Changing a nanobody against a Shewanella DUF3081 protein

The target is a DUF3081 domain-containing protein from an unclassified Shewanella.

Target sequence, possibly one domain of the protein: MHNELDIRWALSVAGKIRDQGTLISNSDDPTLEYRLGTITLETDIDGYTIKLTDGRAKLTLFFHHKYELEYPDVTAMEGFMARLHELDKQSLE

Starting nanobody, numbered sequentially along the chain: QVQLQESGGGLVQSGGSLRLSCAASRNINDIEIMGWYRQAPGNQRELVASISRNGRTRYVDSVKGRFTISRDIAENTVYLQMNSLNPEDTAVYYCKGFRISRRDFGAYWGKGTQVTVSS

Backbone model:
Amino acid sequence: MHNELDIRWALSVAGKIRDQGTLISNSDDPTLEYRLGTITLETDIDGYTIKLTDGRAKLTLFFHHKYELEYPDVTAMEGFMARLHELDKQSLE
Amino acid sequence: QVQLQESGGGLVQSGGSLRLSCAASRNINDIEIMGWYRQAPGNQRELVASISRNGRTRYVDSVKGRFTISRDIAENTVYLQMNSLNPEDTAVYYCKGFRISRRDFGAYWGKGTQVTVSS
């Protein structure tokens, strides 16, 4: 299940967060962060990955349809995925 | 797709100044981070300075106080003002942009401009 994440879907959700989220910056790092709901989209200053996180799970998207999903337990992973699906369902134009 | 075109490189004496420009083919408000990297012969390309979409900047320690990154949104251009140049600053300088869209994300590079600092 989690090994077959739809990368195009995940990128679409990231784009919604980028478009409609609140831009937040850490004073110590020029990395850009966007927050929509409980999900944060983080950018890598070197420009090769983007990350989505709810503070417990983290989805890293790489070039060429690769990803890594990190989580402490299944409950955290399932909650994270549910929150992404909730953002995806919101009517966002 | 973003096309980036650097200009402003050249030969300068130690202690001198140069200003590099990077013109973008897309509104730079749509680019998350733009920056300058440099590569001397035999070395890896390294970050020099970056500016994020919200205007925040970062510099590597070796250039702090000497280099200033800035941008002109109306001209879709990012600048690197380089003061107090020394021979160790000699390199090809590349402009880089990082953009996120709903369809893809990625880095875009210019072709580079040579900066040579003579002793």
């Amino acid at each position: 299940m989690h090994n077959e994440l739809d990368i195009r879907w995940a990128l679409s959700v990231a784009g919604k967060i980028r478009d409609q989220g609140t831009l937040i910056s850490n004073s110590d790092d020029p990395t850009l962060e966007y927050r929509l709901g409980t999900i944060t989209l983080e950018t890598d200053i070197d420009g090769y990955t983007i990350k989505l996180t709810d503070g417990r799970a983290k989805l890293t998207l790489f070039f060429h349809h690769k990803y890594e999903l990190e989580y402490p337990d299944v409950t955290a992973m399932e909650g994270f995925m549910a929150r992404l699906h909730e953002l995806d369902k919101q009517s966002l134009e | 797709q973003v096309q980036l075109q650097e200009s402003g490189g050249g030969l300068v004496q130690s202690g001198g100044s140069l200003r590099l420009s990077c013109a973008a083919s897309r509104n730079i408000n749509d680019i998350e981070i733009m920056g300058w990297y440099r590569q001397a012969p035999g070395n890896q390309r390294e970050l020099v300075a970056s500016i994020s979409r919200n205007g925040r900047t970062r510099y590597v320690d070796s250039v702090k106080g000497r280099f200033t990154i800035s941008r002109d949104i109306a001209e879709n251009t990012v600048y690197l003002q380089m003061n107090s140049l020394n021979p160790e600053d000699t390199a090809v300088y590349y402009c880089k942009g990082f953009r996120i869209s709903r369809r893809d994300f990625g880095a875009y590079w210019g072709k580079g401009t040579q900066v040579t600092v003579s002793s």

Every structure and binding outcome here is computed, and nothing has been measured.

The first mutant makes two changes to the nanobody, E32D and R53D. In CDR1, E32 forms a salt bridge with target R18, while R53 in CDR2 sits near that same positive charge, and both hydrogen bond to target Y34. Computed binding goes down. No reliable complex emerges, so the cause is open, but removing a repulsion by reversing the charge is evidently not enough in this pairing.

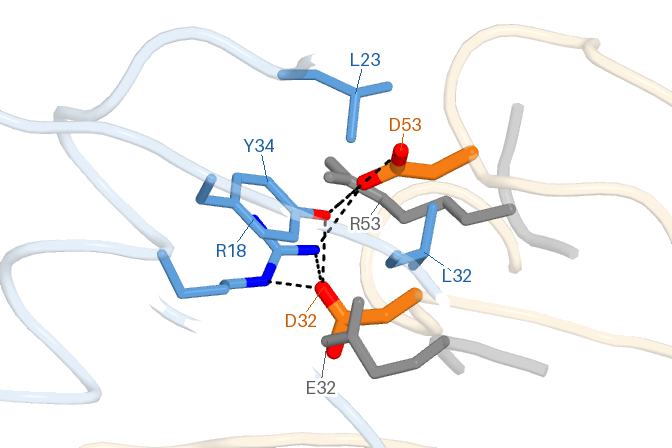
E32D and R53D near target R18, L32 and Y34, with old side chains gray, new ones orange and target residues blue. The close-ups each come from a single predicted structure, whose polar contacts are dashed; the description keeps to bonds found in a majority of the models.

Again from the starting design, take N54Y, F98R, I100E and F105I. N54 rests on target L32. The other three belong to CDR3 and share target I50, with F98 also covering the target's T43 and G47, and F105 its L11, L61 and F62. Predicted affinity falls sharply, and the binder has no dependable placement. Putting charges on a largely nonpolar patch is the likeliest problem, since they must shed water to fit there.

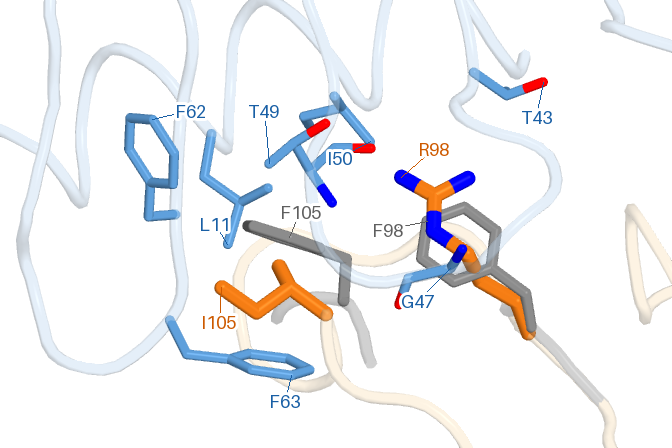
F98R and F105I overlaid on the starting pose, with target L11, T43 and I50.

Next come R53W, I100S, R103M and D104I. R53 bonds to target Y34, I100 lies against target I50, and R103 and D104 only graze target L11. This mutant underperforms badly in silico, leaving no trustworthy structure to inspect. Serine may give up useful hydrophobic contact at position 100, though the bulky tryptophan could also matter.

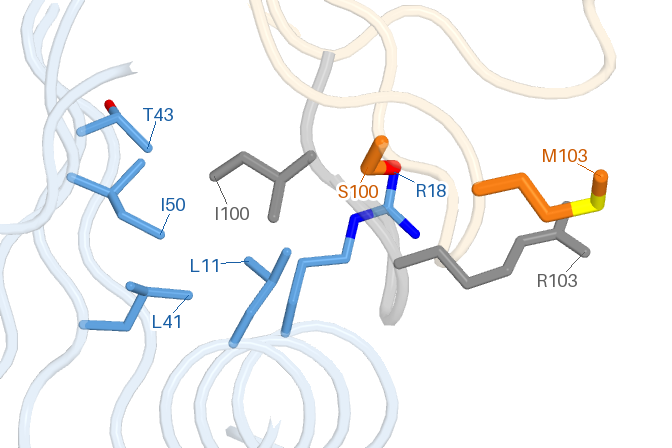
I100S and R103M overlaid on the starting pose, with target L11, L41 and I50.

F98Y alone adds a hydroxyl to the ring lying over target T43, G47 and I50. It is predicted to be harmless, with no real gain. Tyrosine keeps T43 and G47 and trades the I50 packing for a hydrogen bond to the backbone of target T49. The exchange seems roughly even, and the starting design remains the running best.

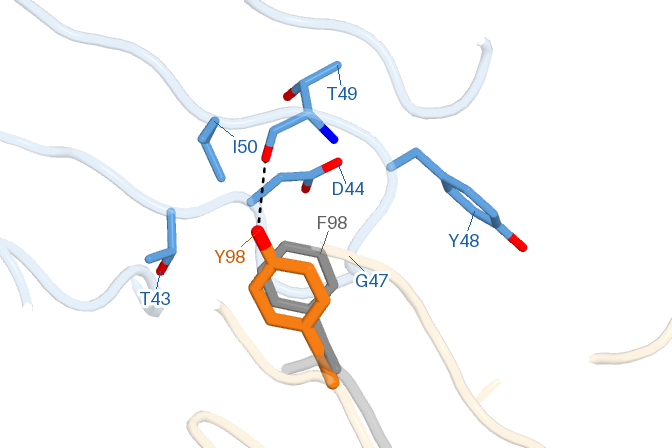
F98Y with target T43, G47, T49 and I50.

Now try R53I with N54D. R53 bonds to target Y34 while facing the like charge of target R18, and N54 leans on target L32. Computed binding goes up, making this the running best. I53 now packs against L32, and D54 only brushes the target's L23, S25 and L32. Replacing a repelled arginine with a nonpolar group beside a leucine plausibly outweighs the lost hydrogen bond, although the two changes are not tested separately.

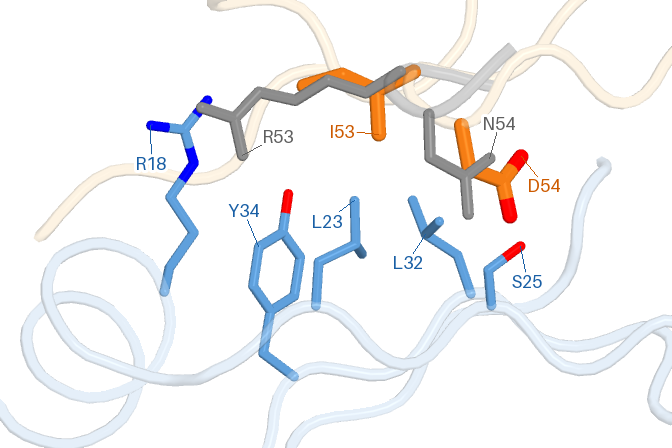
R53I and N54D with target R18, L23, L32 and Y34.

On that background, R102Y changes a CDR3 arginine that lies along a target helix, packing on G15 and K16, bonding backbone to backbone with S12 and forming a salt bridge with D19. The mutant is inferior by the score. Tyrosine still covers the helix and reaches target L92, but the salt bridge and backbone bond are gone. Ring packing apparently cannot replace those polar interactions.

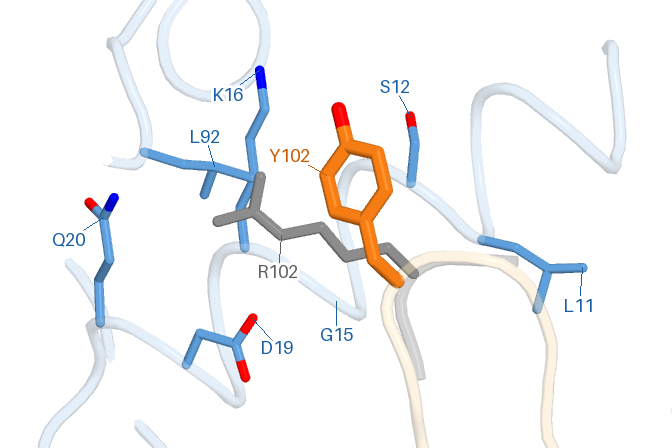
R102Y with target S12, G15, K16, D19 and L92.

Another mutant combines E32D, I100R, R103I and F105Y. E32 pairs with target R18, I100 packs against the target's R18, L41 and I50, R103 skims target L11, and F105 sits among the target's L11, I50 and nearby hydrophobic residues. The set is predicted to be very harmful, and its binding geometry is uncertain. I100R is a reasonable suspect because it brings a positive charge to a greasy spot beside another arginine.

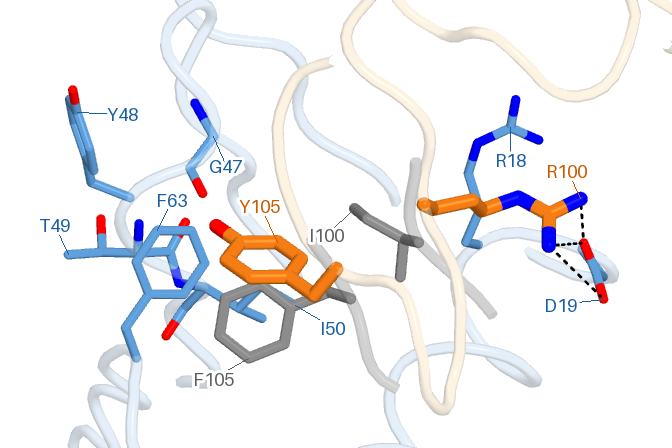
F105Y and I100R with target R18, I50 and F63.

Consider S50G, R56Y, R58K and F98W. In CDR2, S50 lightly touches target I45, R58 packs on it, and R56 hydrogen bonds to the backbone of target D29 and T31. F98 covers target T43, G47 and I50. Computed binding goes down steeply, with no convincing complex. Tyrosine may be unable to reproduce arginine's hold on the loop backbone, or tryptophan may crowd position 98.

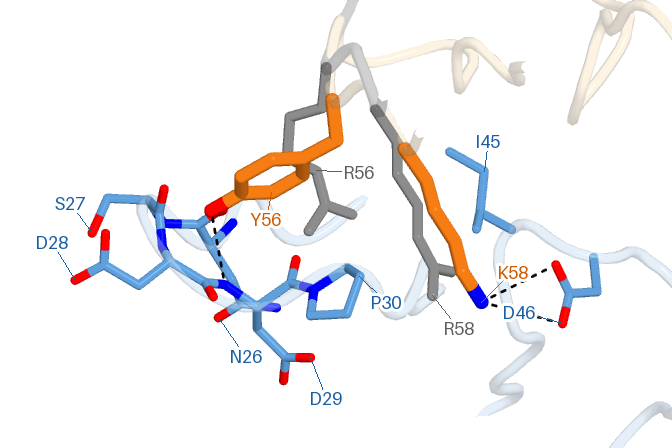
R56Y and R58K with target D29, P30, I45 and D46.

G106D puts an acid on a CDR3 position that only grazes target F63. Predicted affinity holds about level. Aspartate touches F63 just as lightly, suggesting room for a small side chain here. Binder R58 picks up a salt bridge with target D46 without any clear benefit, and the running best stays as it is.

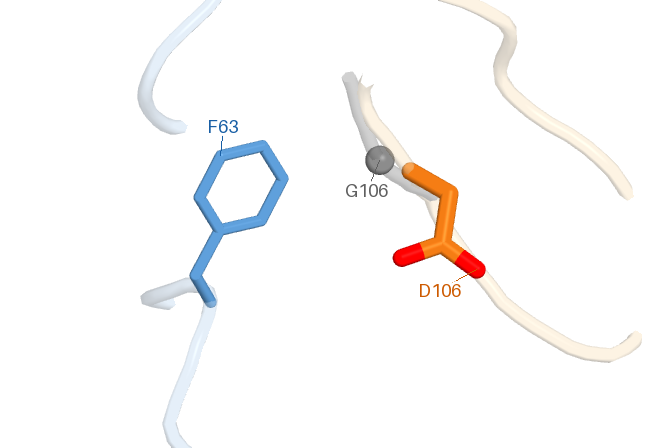
G106D beside target F63.

D54A, R102S and R103A shorten three side chains. D54 and R103 have only glancing contacts, whereas R102 runs along the target helix to D19. The mutant underperforms in silico. S102 packs only on target S12, A103 has no lasting contact, and binder D30 loses a salt bridge to target R18. As with tyrosine, losing the arginine at 102 is a plausible cause, though here it is not isolated.

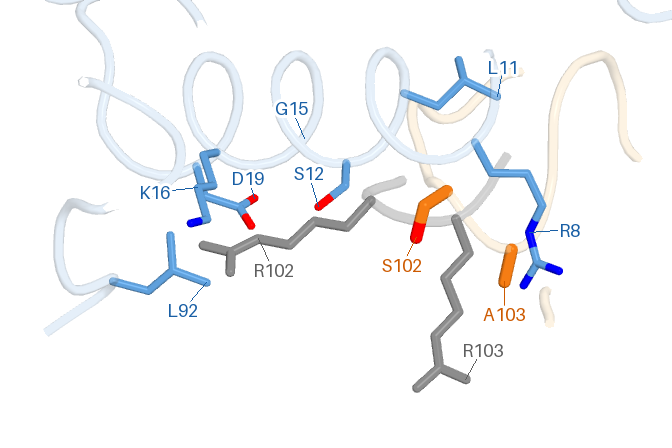
R102S and R103A with target L11, S12, K16 and D19.

The next combination is E32D, R56P and G106R. E32 engages target R18 and Y34, R56 bonds to the backbone of target D29 and T31, and G106 sits lightly against target F63. Predicted affinity falls a long way, and the complex cannot be modelled with confidence. Proline has no hydrogen bond donor and restricts the backbone, so it may disrupt CDR2, but the blame could be shared.

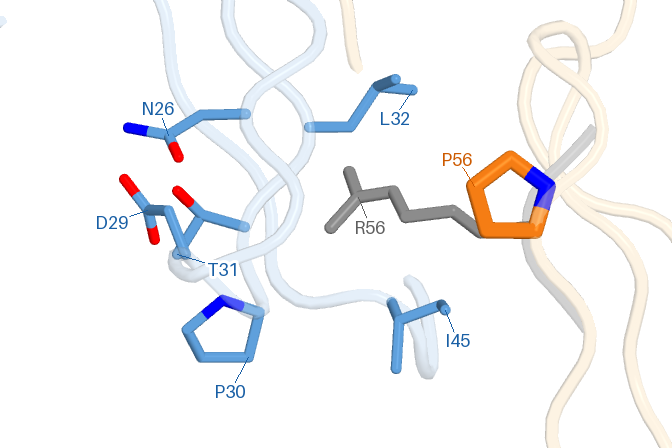
R56P overlaid on the running best's pose, with target D29, P30 and T31.

Then come D30E, I33Y, R58L and F98L. D30 in CDR1 holds target R18 through a salt bridge and a backbone hydrogen bond, I33 and R58 both lean on target I45, and F98 covers target T43, G47 and I50. This is far inferior by the score, with no settled binding mode. Enlarging position 33 while removing the ring at 98 might spoil the fit against the target's I45 loop.

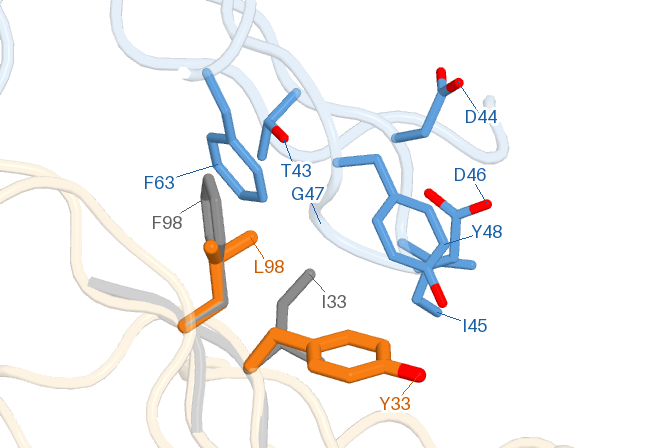
F98L and I33Y overlaid on the running best's pose, with target T43, I45 and G47.

D30Y, I33T, D54M and R58V revisit some of those positions. D30 pairs with target R18, I33 and R58 contact target I45, and D54 skims target L23, S25 and L32. Together they are predicted to be strongly harmful, and the placement is again unreliable. Losing an acid near R18 and trimming both side chains on I45 could each contribute.

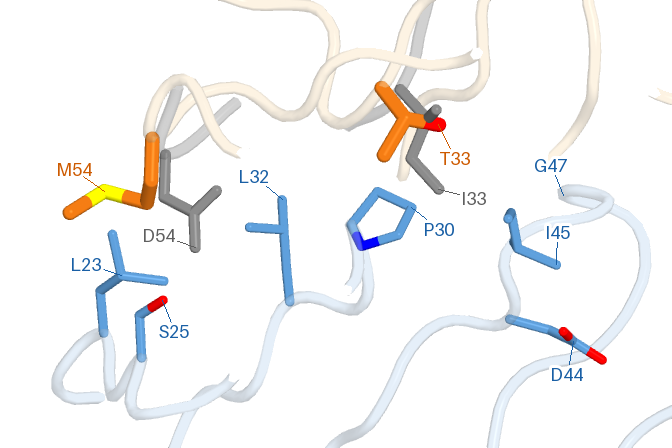
D54M and I33T with target L23, L32 and I45.

K96G removes a lysine at the base of CDR3 that hydrogen bonds to the backbone of target D46. Computed binding goes down. Glycine makes no persistent contact, and binder F98 comes off target T43. The lysine probably both holds the target loop and helps position that ring, while glycine may also loosen CDR3.

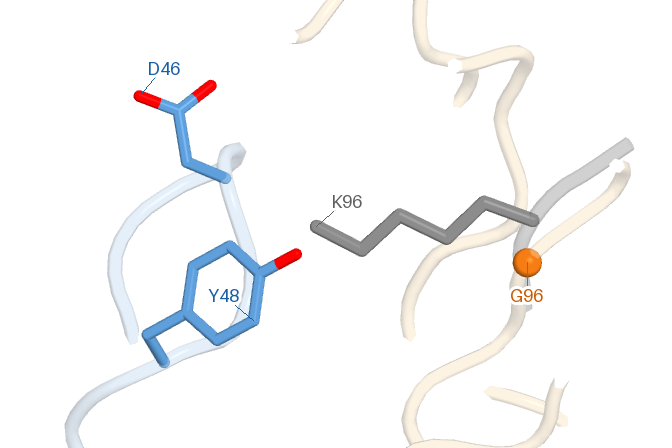
K96G with target D46 and Y48.

Near the other end of CDR3, A107N replaces an alanine that just reaches target F63. Predicted affinity rises, and this becomes the running best. Asparagine hydrogen bonds to the backbone of target D46, and binder F105 gains packing on target Y48, although I53 loosens from target L32. A second polar hold on the loop that K96 grips is a likely explanation.

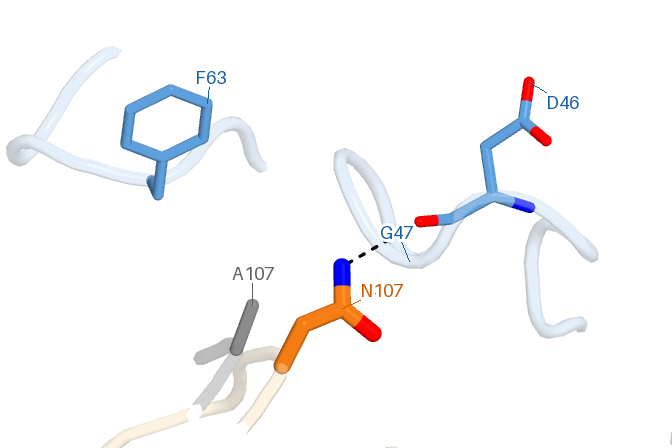
A107N with target D46, G47 and F63.

With N107 in place, try I53V, F98Y, R103L and G106L. F98 packs on target T43 and G47, while the others make light contacts: I53 around target L32, R103 at target L11 and G106 at target G47. The mutant is inferior by the score. Y98 adds a hydrogen bond to T43, but N107 loses its bond to target D46 and F105 leaves target Y48. Since F98Y was neutral earlier, the other changes are more suspect, perhaps the leucine right beside N107.

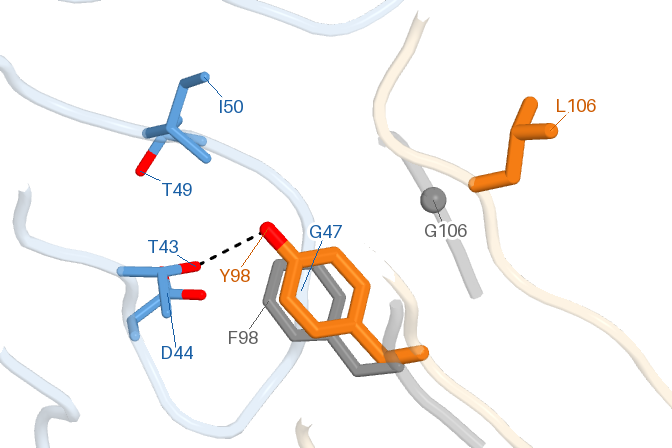
F98Y and G106L with target T43, G47 and I50.

E32D, S52F and F105L involve all three CDRs. E32 bridges to target R18 and bonds to target Y34, S52 hardly reaches target L32, and F105 spreads across the target's L11, Y48, T49, I50 and L61 to F63. This mutant outperforms the running best in silico and replaces it. D32 keeps the salt bridge and hydrogen bond, so E32D need not explain the earlier losses. F52 packs on target P30, T31 and L32, and I53 regains L32. L105 keeps only L11 and I50, and N107 loses its bond to target D46. The new ring at 52 may more than cover those losses, but no single change can be credited.

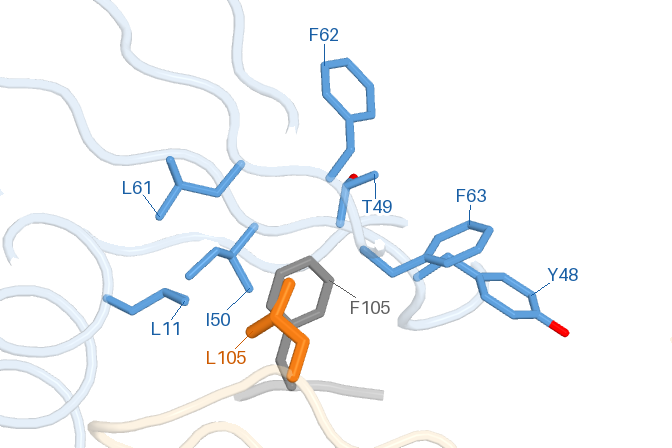
F105L with target L11, I50, L61 and F63.

From there, take N29Q, D32E, R56S and R58K. N29 has no regular target partner, D32 engages target R18 and Y34, R56 bonds to the backbone of target N26, and R58 rests on target P30. Predicted affinity falls heavily, and no credible pose remains. Glutamate served at 32 in earlier designs, which points more toward the two arginines. Serine in particular is probably too short to reach the target loop.

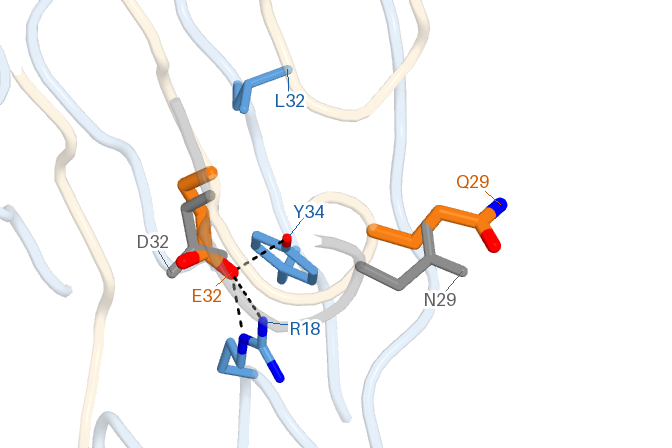
D32E and N29Q with target R18, L32 and Y34.

Another mutant carries N29S, R99Q, S101T and D104E. N29 and R99 make no consistent target contact, S101 brushes target L11 and G15, and D104 brushes L11. The set is predicted to be helpful and is kept. The new residues touch the target as little as the old ones, so their own contacts do not explain the gain. Elsewhere, framework Y37 now bonds to the backbone of target D46 and K96 to that of target G47, which may reflect a subtle reseating of the binder.

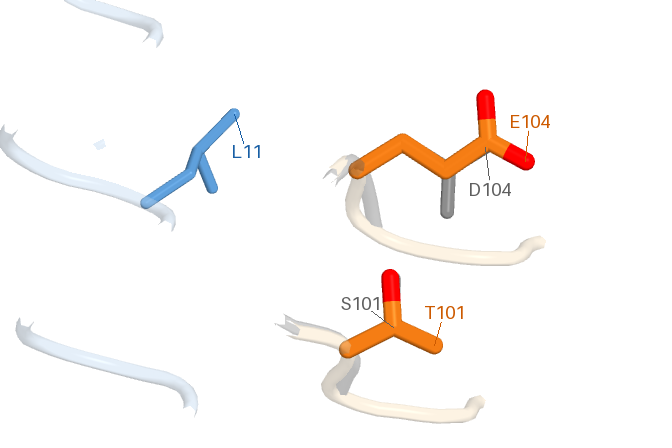
S101T and D104E beside target L11.

That mutant is the best overall, with a confidently modelled interface and much higher predicted affinity than the start. It carries N29S, E32D, S52F, R53I, N54D, R99Q, S101T, D104E, F105L and A107N.

Final sequence: QVQLQESGGGLVQSGGSLRLSCAASRNISDIDIMGWYRQAPGNQRELVASIFIDGRTRYVDSVKGRFTISRDIAENTVYLQMNSLNPEDTAVYYCKGFQITRRELGNYWGKGTQVTVSS

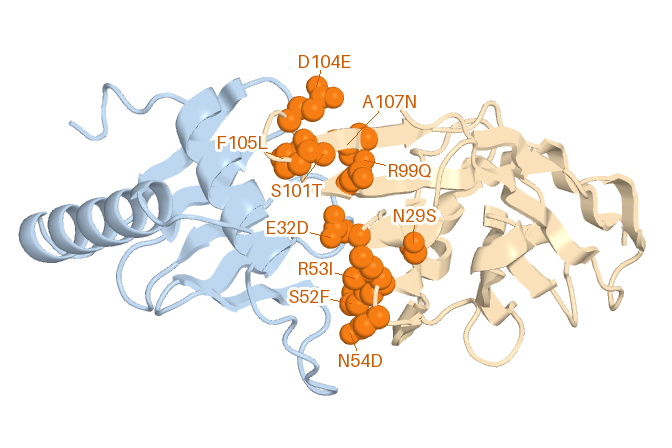
The final complex, with the target pale blue, the binder pale orange and side chains that differ from the start as orange spheres.

For this target, the predictions favor nonpolar side chains on two patches. Binder F98, I100 and L105 cover the surface around the target's L11, L41, T43 and I50, with phenylalanine or tyrosine acceptable at 98 and leucine sufficient at 105. Binder F52 and I53 cover target L32, with the ring extending to P30 and T31.

Around those patches, they favor matched charges and hydrogen bond donors. Acids at binder 30 and 32 meet target R18, and arginine at 102 meets target D19. Binder K96 and Y37 hold the target backbone around D46 and G47, and R56 holds it at I24 and N26. Asparagine at 107 is also favored, although it ends up against target F63 without its original hydrogen bond.

The clearest things to avoid, supported by single changes, are stripping the side chain from K96 and trading R102 for a ring. Charges at 98 or 100, a positive residue beside target R18, and replacements of D30, I33, R56 or R58 also look risky for predicted binding, but that evidence comes only from combined changes.